# Reshaping a nanobody against a bacterial peptidase A2 domain

A lone arginine supplied the only positive charge in this binding site, a largely hydrophobic surface of strands, loops and helices. The target was a bacterial peptidase A2 domain-containing protein, and the binder was a 116-residue nanobody.

Target sequence: MGLVKVVADIGLNRDDLQEIEFLVDTGSFYTFLPADLAESMGIDFPVASRVIMADSREADIRVGVAYLRLQDREGGIMVAAMNVPMPLLGASALEILGLKVDPVSEVLEHSRPFGPWALVGLVAFADTQQDGSLREAKLE

Starting nanobody: QLQLVESGGGLVQAGGSLRLSCTASGSTFIMGWFRQGPGKEREFVAYIYAGIPESYYADSVKGRFTISRDNAKNTLYLQMNSLKSEDTAVYYCAAREFFNISYTVWGKGTRVTVSS

Predicted complex (target, then binder):
Amino acid sequence: MGLVKVVADIGLNRDDLQEIEFLVDTGSFYTFLPADLAESMGIDFPVASRVIMADSREADIRVGVAYLRLQDREGGIMVAAMNVPMPLLGASALEILGLKVDPVSEVLEHSRPFGPWALVGLVAFADTQQDGSLREAKLE
Amino acid sequence: QLQLVESGGGLVQAGGSLRLSCTASGSTFIMGWFRQGPGKEREFVAYIYAGIPESYYADSVKGRFTISRDNAKNTLYLQMNSLKSEDTAVYYCAAREFFNISYTVWGKGTRVTVSS
Repeated sequence: MGLVKVVADIGLNRDDLQEIEFLVDTGSFYTFLPADLAESMGIDFPVASRVIMADSREADIRVGVAYLRLQDREGGIMVAAMNVPMPLLGASALEILGLKVDPVSEVLEHSRPFGPWALVGLVAFADTQQDGSLREAKLE
Repeated sequence: QLQLVESGGGLVQAGGSLRLSCTASGSTFIMGWFRQGPGKEREFVAYIYAGIPESYYADSVKGRFTISRDNAKNTLYLQMNSLKSEDTAVYYCAAREFFNISYTVWGKGTRVTVSS
């Protein structure tokens, strides 16, 4: 897959966002921000996690939440601070927002008709057990 | 495996208040409340993200209910004010983990009964 870059608004809440260019990296689960950028936004990273780097080494990282607006989708996404040359937009952010990369055109498309906040607020719990699972016709 | 335990339900008179709590066994990306009244489908009440001041409410509770969380204690709260008989329901805590964002974990619920 070639390099796919997108511009999105990111920050602490929907009223306090900065416009940032991301390299889309579907091989990365987390969205990564350069540490100085994350600090300038005031993002907290309270959750410890471990990732496998591209060279197969394991690294300890810290994870937090940021609010992302990308195209016509928006919601909270998982972010981590790491020494990267530019912001990386990870697979979990795309999944949360219901977006995917079209491998032919190399642009982002909707993977489903709703974003994550709409799905949480509008989801009907039809025919599922009381276990919190949703039927495939409505969500993942 | 993440577990959620609700508490704080009970019997309250219309116009009164209750505060529900939900303690999570680990860190969560998003937490929220849903409720199911007698003979009704489960409906969304409110949700809040970890670590950022973003929350969202169903129209039916906006202005009366306040969702909040204490991340240090992994605890979610729902302050319910100006309670009405239609707020009678089993209230369920729900959450998604940072590591497993495609799966919603549910608590067993806490019953709230609003008497007229």

All structures and binding outcomes here were computed, and none was measured. Numbering runs sequentially along each chain and follows no antibody scheme.

In the starting model that arginine, target Arg14, formed a salt bridge with binder Glu54, while binder Phe29 and Phe98 lay against the strands around target Val65 and Met78. Each mutant was built on, and compared with, the best design so far, called the baseline.

## 1. Gly51→Phe and Arg96→Ile

Neither Gly51 nor Arg96 of the binder had a lasting contact with the target. The predicted verdict on replacing both was improved binding, and this mutant became the baseline.

Phe51 reached target Pro46 and Val47, binder Ile96 met target Ala118, and binder Phe34 gained target Leu122. Both replacements put nonpolar side chains against nonpolar surface, so either could have supplied the gain.

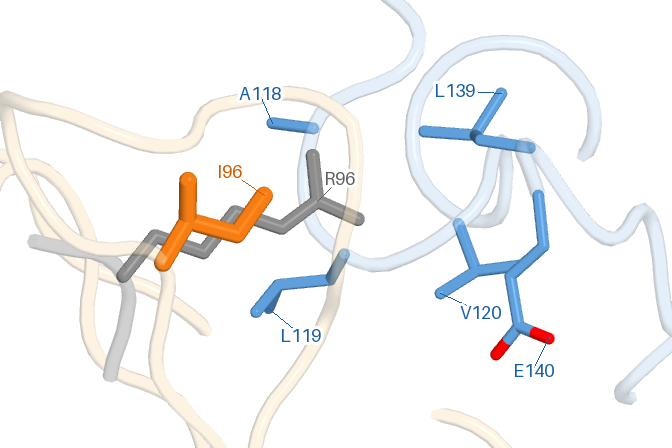
Arg96→Ile near target Ala118, Leu119 and Val120, with the old side chain gray, the new one orange and target residues blue. In every panel, a dashed line is a polar contact in that particular model; only those that persist from model to model count as bonds in the text.

## 2. Pro53→His and Tyr103→Lys

Binder Pro53 rested on target Asn13, and binder Tyr103 had no steady partner. Replacing them was expected to leave the complex about as stable, so the baseline stayed.

His53 only grazed target Leu12 and Asn13, and Lys103 found no partner either. The binder moved and lost contacts with target Ala118 and Leu119, apparently at little cost.

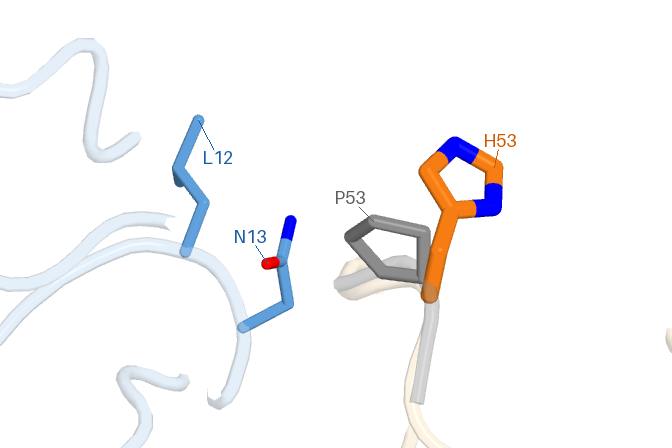
Pro53→His beside target Leu12 and Asn13.

## 3. Phe29→Ile, Tyr47→Val and Phe98→Asn

Binder Phe29 covered target Val65, Gly76, Ile77, Met78 and Ile96. Binder Tyr47 touched target Leu119, and binder Phe98 lay across target Val47, Val63, Val65 and Met78. Carrying all three replacements, the nanobody was predicted to be a far weaker binder than the baseline.

It could not be placed reliably on the target. Removing three aromatic rings probably stripped away much of the hydrophobic interface, although their individual costs could not be separated.

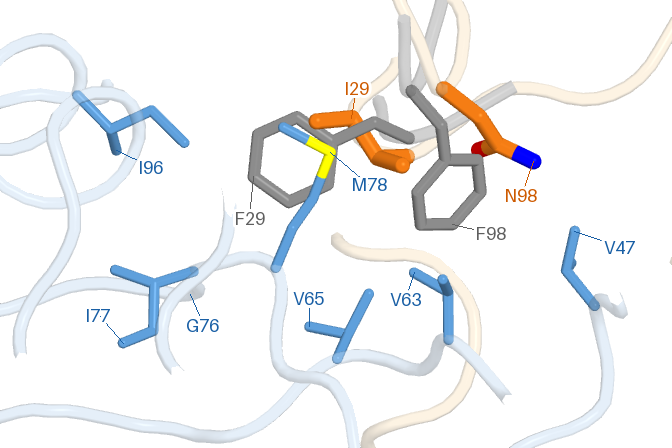
Phe29→Ile and Phe98→Asn with target Val47, Val63, Val65 and Met78.

## 4. Phe51→Met and Thr104→Asp

Binder Phe51 sat against target Pro46 and Val47, whereas binder Thr104 made no regular contact. The computed verdict was greatly reduced binding.

In an altered pose, Met51 kept target Pro46 but exchanged Val47 for Gly64 and Val65, and Asp104 brushed target Val120. A flexible chain may have substituted poorly for the ring, and a carboxylate near nonpolar surface may have added a desolvation cost.

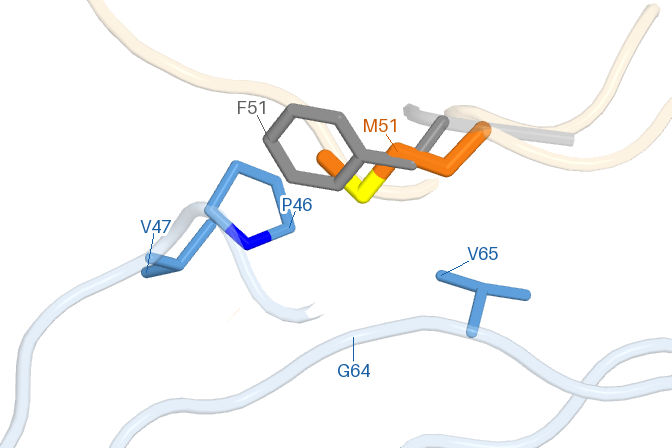
Phe51→Met with target Pro46, Val47, Gly64 and Val65.

## 5. Tyr49→His and Ser102→Tyr

Binder Tyr49 lay on target Gly76 and hydrogen-bonded to its backbone, while binder Ser102 skimmed target Trp117, Leu139 and Glu140. These replacements were expected to weaken the complex.

His49 preserved both interactions with target Gly76, and Tyr102 reached target Glu95. However, the binder moved, and its Tyr56 lost a hydrogen bond to target Tyr67. The cost may therefore have arisen away from the replaced residues.

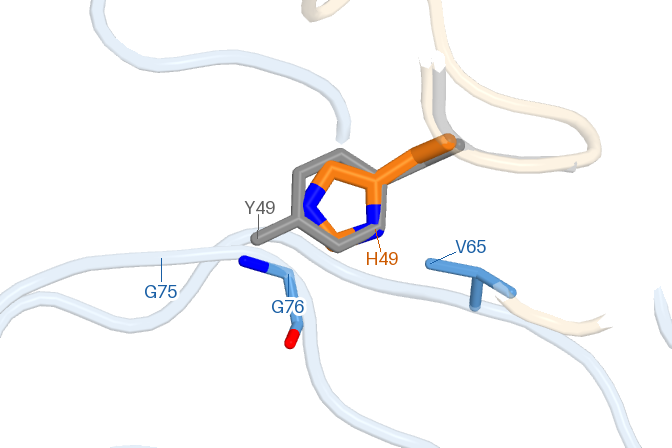
Tyr49→His beside target Val65, Gly75 and Gly76.

## 6. Ile52→Trp and Ile101→Ser

Binder Ile52 nestled among target Leu12, Val65, Ala66 and Tyr67, and binder Ile101 met target Phe29, Met78 and Ser92. With both replaced, the nanobody was predicted to bind far more weakly.

No trustworthy arrangement of the complex emerged. Tryptophan may have been too bulky for the first site, serine too small and polar for the second, or both.

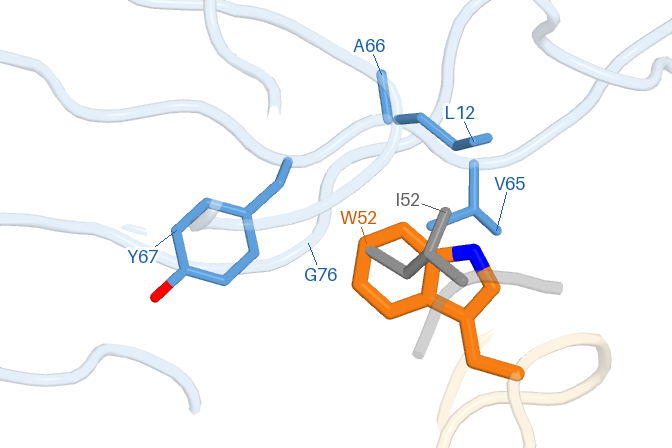
Ile52→Trp with target Leu12, Val65, Ala66 and Tyr67.

## 7. Tyr49→Val and Ile52→Leu

Binder Tyr49 held the backbone of target Gly76, and binder Ile52 bridged target Leu12 and the strand from Val65 to Tyr67. The modelled verdict was reduced binding.

Val49 had no hydroxyl for the hydrogen bond and scarcely reached the target, while Leu52 kept the strand but lost target Leu12. As the binder resettled, its Glu54 also lost the salt bridge to target Arg14. Giving up these polar anchors plausibly contributed to the decline.

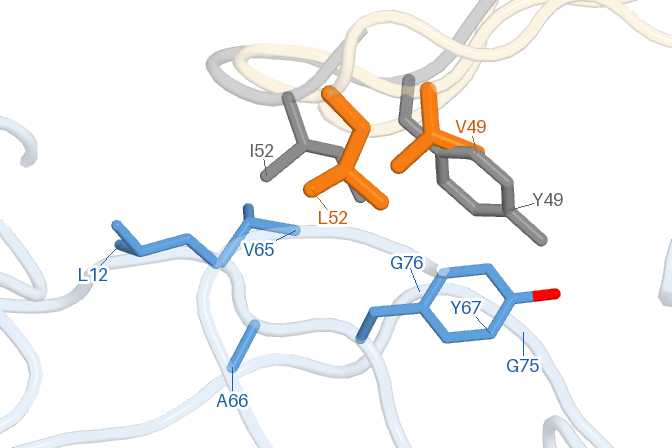
Ile52→Leu and Tyr49→Val with target Leu12, Val65, Tyr67 and Gly76.

## 8. Ile52→Met, Tyr56→Gln and Ile101→Val

Binder Tyr56 hydrogen-bonded to target Arg14 and Tyr67. Binder Ile52 occupied the patch around target Val65, and binder Ile101 touched target Phe29, Met78 and Ser92. The three replacements were expected to loosen the complex.

Although the pose changed, Met52 and Val101 retained the old partners, and Val101 added target Glu95 and Ile96. Gln56 kept only a glancing contact with target Arg14, making the lost tyrosine hydrogen bonds the most visible suspect.

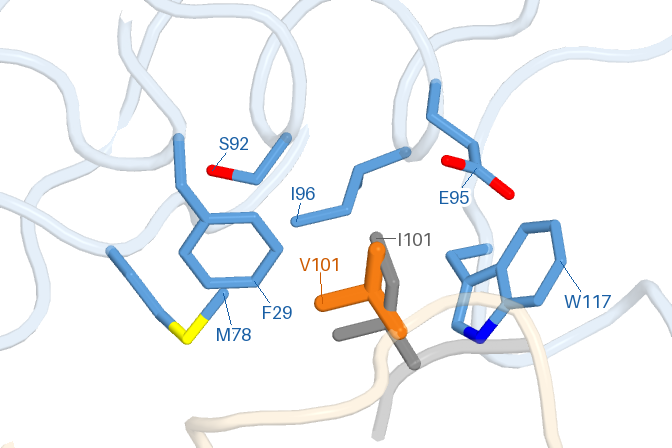
Ile101→Val among target Phe29, Met78, Ser92, Glu95 and Ile96.

## 9. Glu97→Asp, Asn100→Ser and Tyr103→Pro

None of these three residues in the binder's CDR3 loop engaged the target steadily. Carrying the replacements, the nanobody was predicted to be a stronger binder, and it became the baseline.

Asp97 and Ser100 only brushed target Met78 and Phe29, respectively, and Pro103 had no stable partner. Nearby, however, binder Phe98 gained a hydrogen bond from its backbone to target Tyr30, and binder Ile101 reached target Ile96. Shorter side chains and a backbone-restricting proline may have settled the loop into a better-fitting shape.

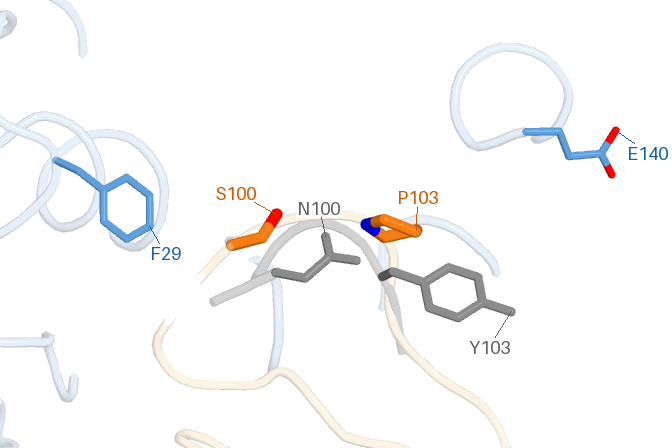
Tyr103→Pro and Asn100→Ser with target Phe29 and Glu140.

## 10. Ile52→Val, Phe99→Pro and Ser100→Asn

Binder Ile52 now touched target Val65 and Tyr67, binder Phe99 lay on target Val47 and Ser49, and binder Ser100 grazed target Phe29. The predicted verdict was sharply reduced binding.

Val52 lost target Tyr67, and Pro99 moved against target Tyr30, whose hydrogen bond with the backbone of binder Phe98 disappeared. Proline here may have distorted the loop as well as removing a ring, though its effect was not isolated.

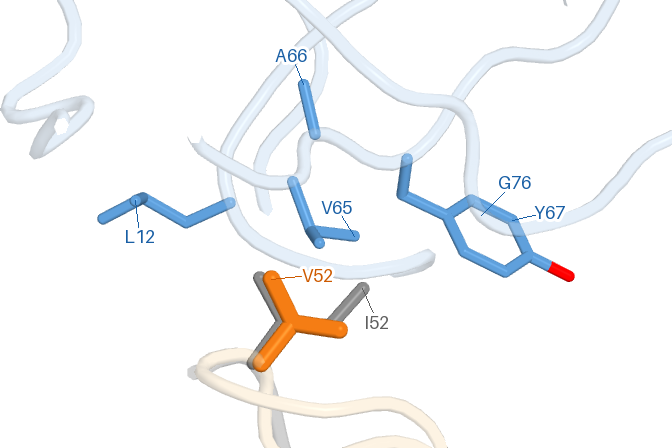
Ile52→Val with target Leu12, Val65 and Tyr67.

## 11. Phe51→Pro and Phe98→Tyr

Binder Phe51 covered target Pro46 and Val47, and binder Phe98 spanned target Val47, Val63, Val65 and Met78. This pair of replacements was expected to weaken the complex greatly.

In the displaced pose, Pro51 touched only target Val65. Tyr98 kept the old partners and added target Gly64. Uncovering target Pro46 was a likely cost, and the added hydroxyl may also have been unwelcome among the valines.

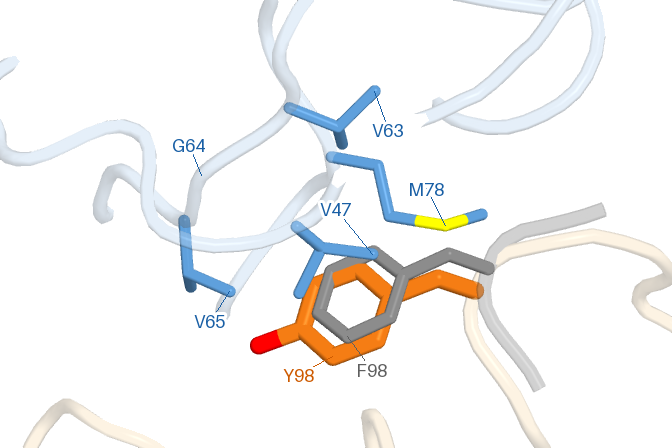
Phe98→Tyr over target Val47, Val63, Gly64, Val65 and Met78.

## 12. Ser27→Ala and Phe98→Tyr

Binder Ser27 touched target Val47, part of the hydrophobic patch under binder Phe98. With these replacements, the nanobody was modelled as a far weaker binder.

It settled on a different surface, with Ala27 against target Val4, Val24 and Thr26, and Tyr98 among target Phe32, Val84, Pro85 and Leu88. Such a relocation suggested that the original fit had become unfavorable. Both Tyr98 mutants fared badly, which cast suspicion on the hydroxyl without proving it responsible.

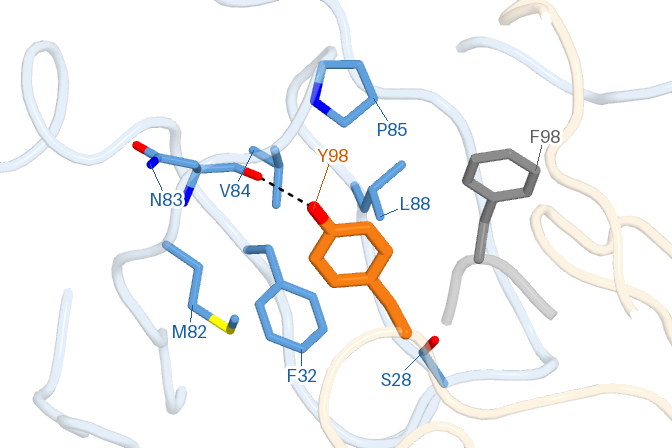
Phe98→Tyr near target Phe32, Asn83, Val84, Pro85 and Leu88, with the old binder laid onto the new pose.

## 13. Phe29→Tyr and Ile101→Val

Binder Phe29 lay across target Val65, Gly76 to Met78, and Ile96. Binder Ile101 contacted target Phe29, Met78, Ser92, Glu95, Ile96 and Trp117. The computed verdict was essentially unchanged binding, and the baseline was kept.

Tyr29 lost target Val65 and Ile77, while Val101 held target Phe29, Ser92 and Glu95 and added Leu119. The binder readjusted, and new contacts, such as its Ile52 with target Leu12, may have offset the losses.

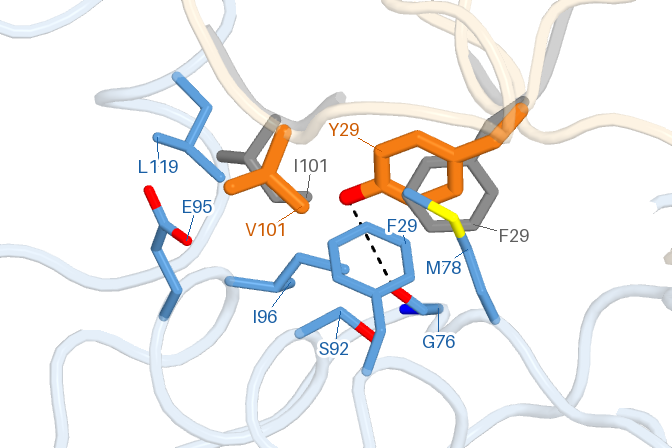
Ile101→Val and Phe29→Tyr with target Phe29, Gly76, Met78, Ser92 and Glu95.

## 14. Glu54→Asp and Phe98→Val

Binder Glu54 formed the salt bridge with target Arg14, and binder Phe98 covered its hydrophobic patch while its backbone bonded to target Tyr30. Shortening both was expected to weaken the complex.

Asp54 kept the salt bridge despite a change in pose. Val98 retained target Val47 and Val63 but lost Val65, Met78 and the Tyr30 hydrogen bond, so the missing ring seemed the likelier cause.

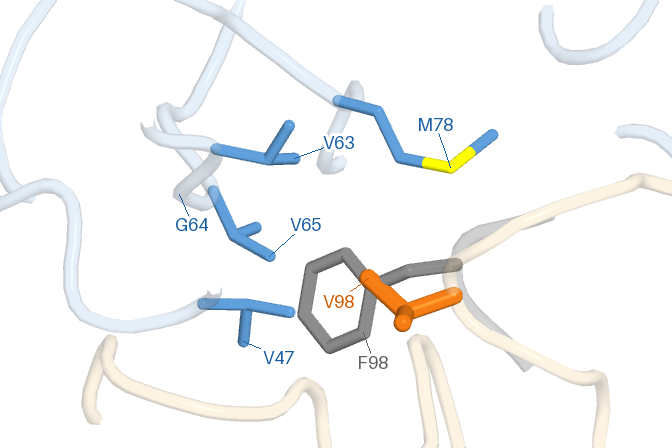
Phe98→Val with target Val47, Val63, Val65 and Met78.

## 15. Phe51→Gly and Asp97→Glu

Binder Phe51 rested on target Pro46 and Val47, and binder Asp97 just reached target Met78. With both returned to their starting identities, the nanobody was predicted to bind far more weakly.

Gly51 made no lasting contact, while Glu97 grazed target Met78 as before. The binder also slid, and its Tyr47 left target Ala118 and Leu119 for Trp117. Loss of the ring was the simplest explanation, consistent with the Met51 and Pro51 mutants.

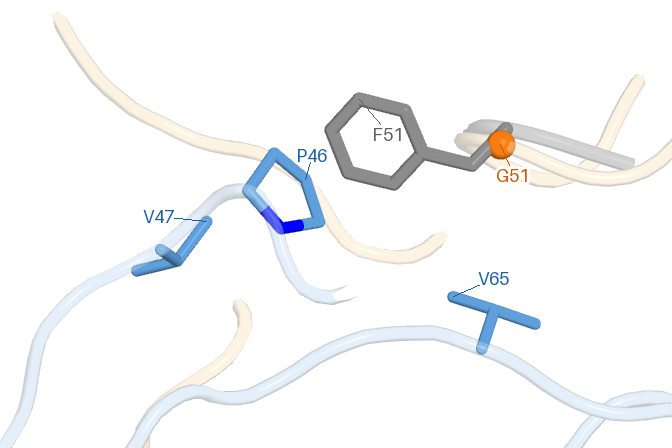
Phe51→Gly with target Pro46, Val47 and Val65.

## 16. Phe99→Tyr and Ile101→Val

Binder Phe99 lay on target Val47 and Ser49, and binder Ile101 sat among target Phe29, Met78, Trp117 and the helix bearing Ser92. These replacements were expected to strengthen the complex, and both were kept.

Tyr99 stayed on target Ser49 and hydrogen-bonded to the backbone of target Ala48. Val101 retained target Phe29, Ser92, Glu95 and Ile96, and the adjusted pose brought binder Ile30 and Phe34 against target Trp117. Since Val101 had also appeared in mutants predicted to be weaker or unchanged, the new hydrogen bond was the more plausible source of the gain, although Tyr99 was never tried alone.

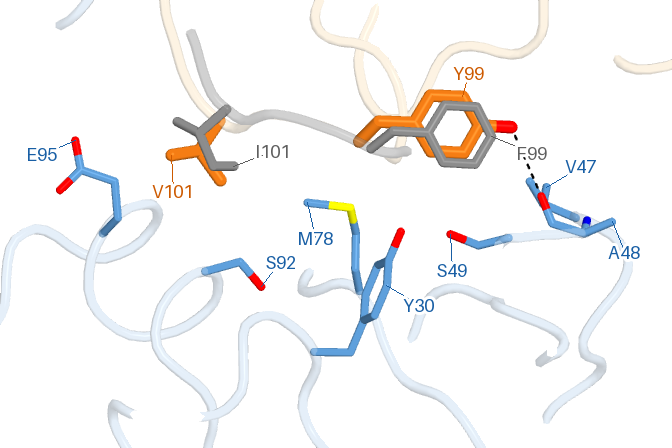
Ile101→Val and Phe99→Tyr with target Ala48, Ser49, Ser92 and Glu95.

## The resulting design

Mutant 16 was the best overall, with a confidently modelled interface and far better predicted binding than the start. It carried Gly51→Phe, Arg96→Ile, Glu97→Asp, Phe99→Tyr, Asn100→Ser, Ile101→Val and Tyr103→Pro.

Final nanobody: QLQLVESGGGLVQAGGSLRLSCTASGSTFIMGWFRQGPGKEREFVAYIYAFIPESYYADSVKGRFTISRDNAKNTLYLQMNSLKSEDTAVYYCAAIDFYSVSPTVWGKGTRVTVSS

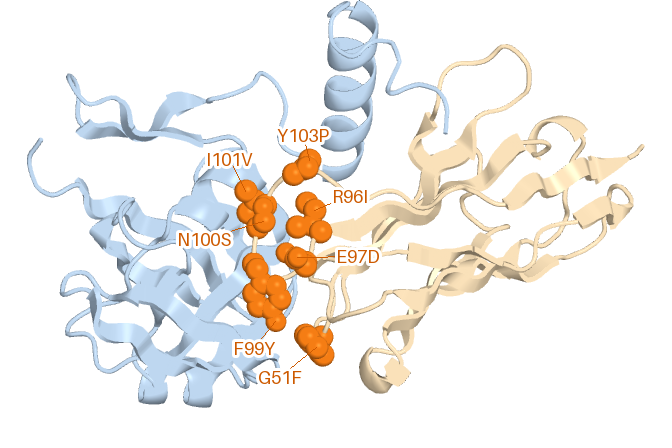
The whole final complex, with the target pale blue, the binder pale orange and side chains that differ from the start as orange spheres.

## What this target wants from a binder

The predictions favored aromatic cover for the target's hydrophobic strands: binder Phe51 on target Pro46 and Val47, binder Phe98 over target Val47, Val63, Val65 and Met78, and a ring at binder position 29 over target Gly76 and Met78. Branched aliphatic residues suited the flanks, with isoleucine at binder position 52 and isoleucine or valine at 101. Binder Ile30, Phe34, Tyr47 and Ile96 formed a further hydrophobic face against the helix bearing target Trp117.

The favored polar groups had definite partners: binder Tyr49 and Tyr99 bonded to the target backbone at Gly76 and Ala48, and an acid at binder position 54 paired with target Arg14. Binder Asp97, Ser100 and Pro103 were favored as a set, perhaps for loop shape.

Because replacements always came in groups, each preference remains an inference. With that caution, the predictions argued against removing the ring at binder position 51, shrinking or hydroxylating binder Phe98, exchanging binder Tyr49, Ile52 or Tyr56, and putting proline at binder position 99 or serine at 101.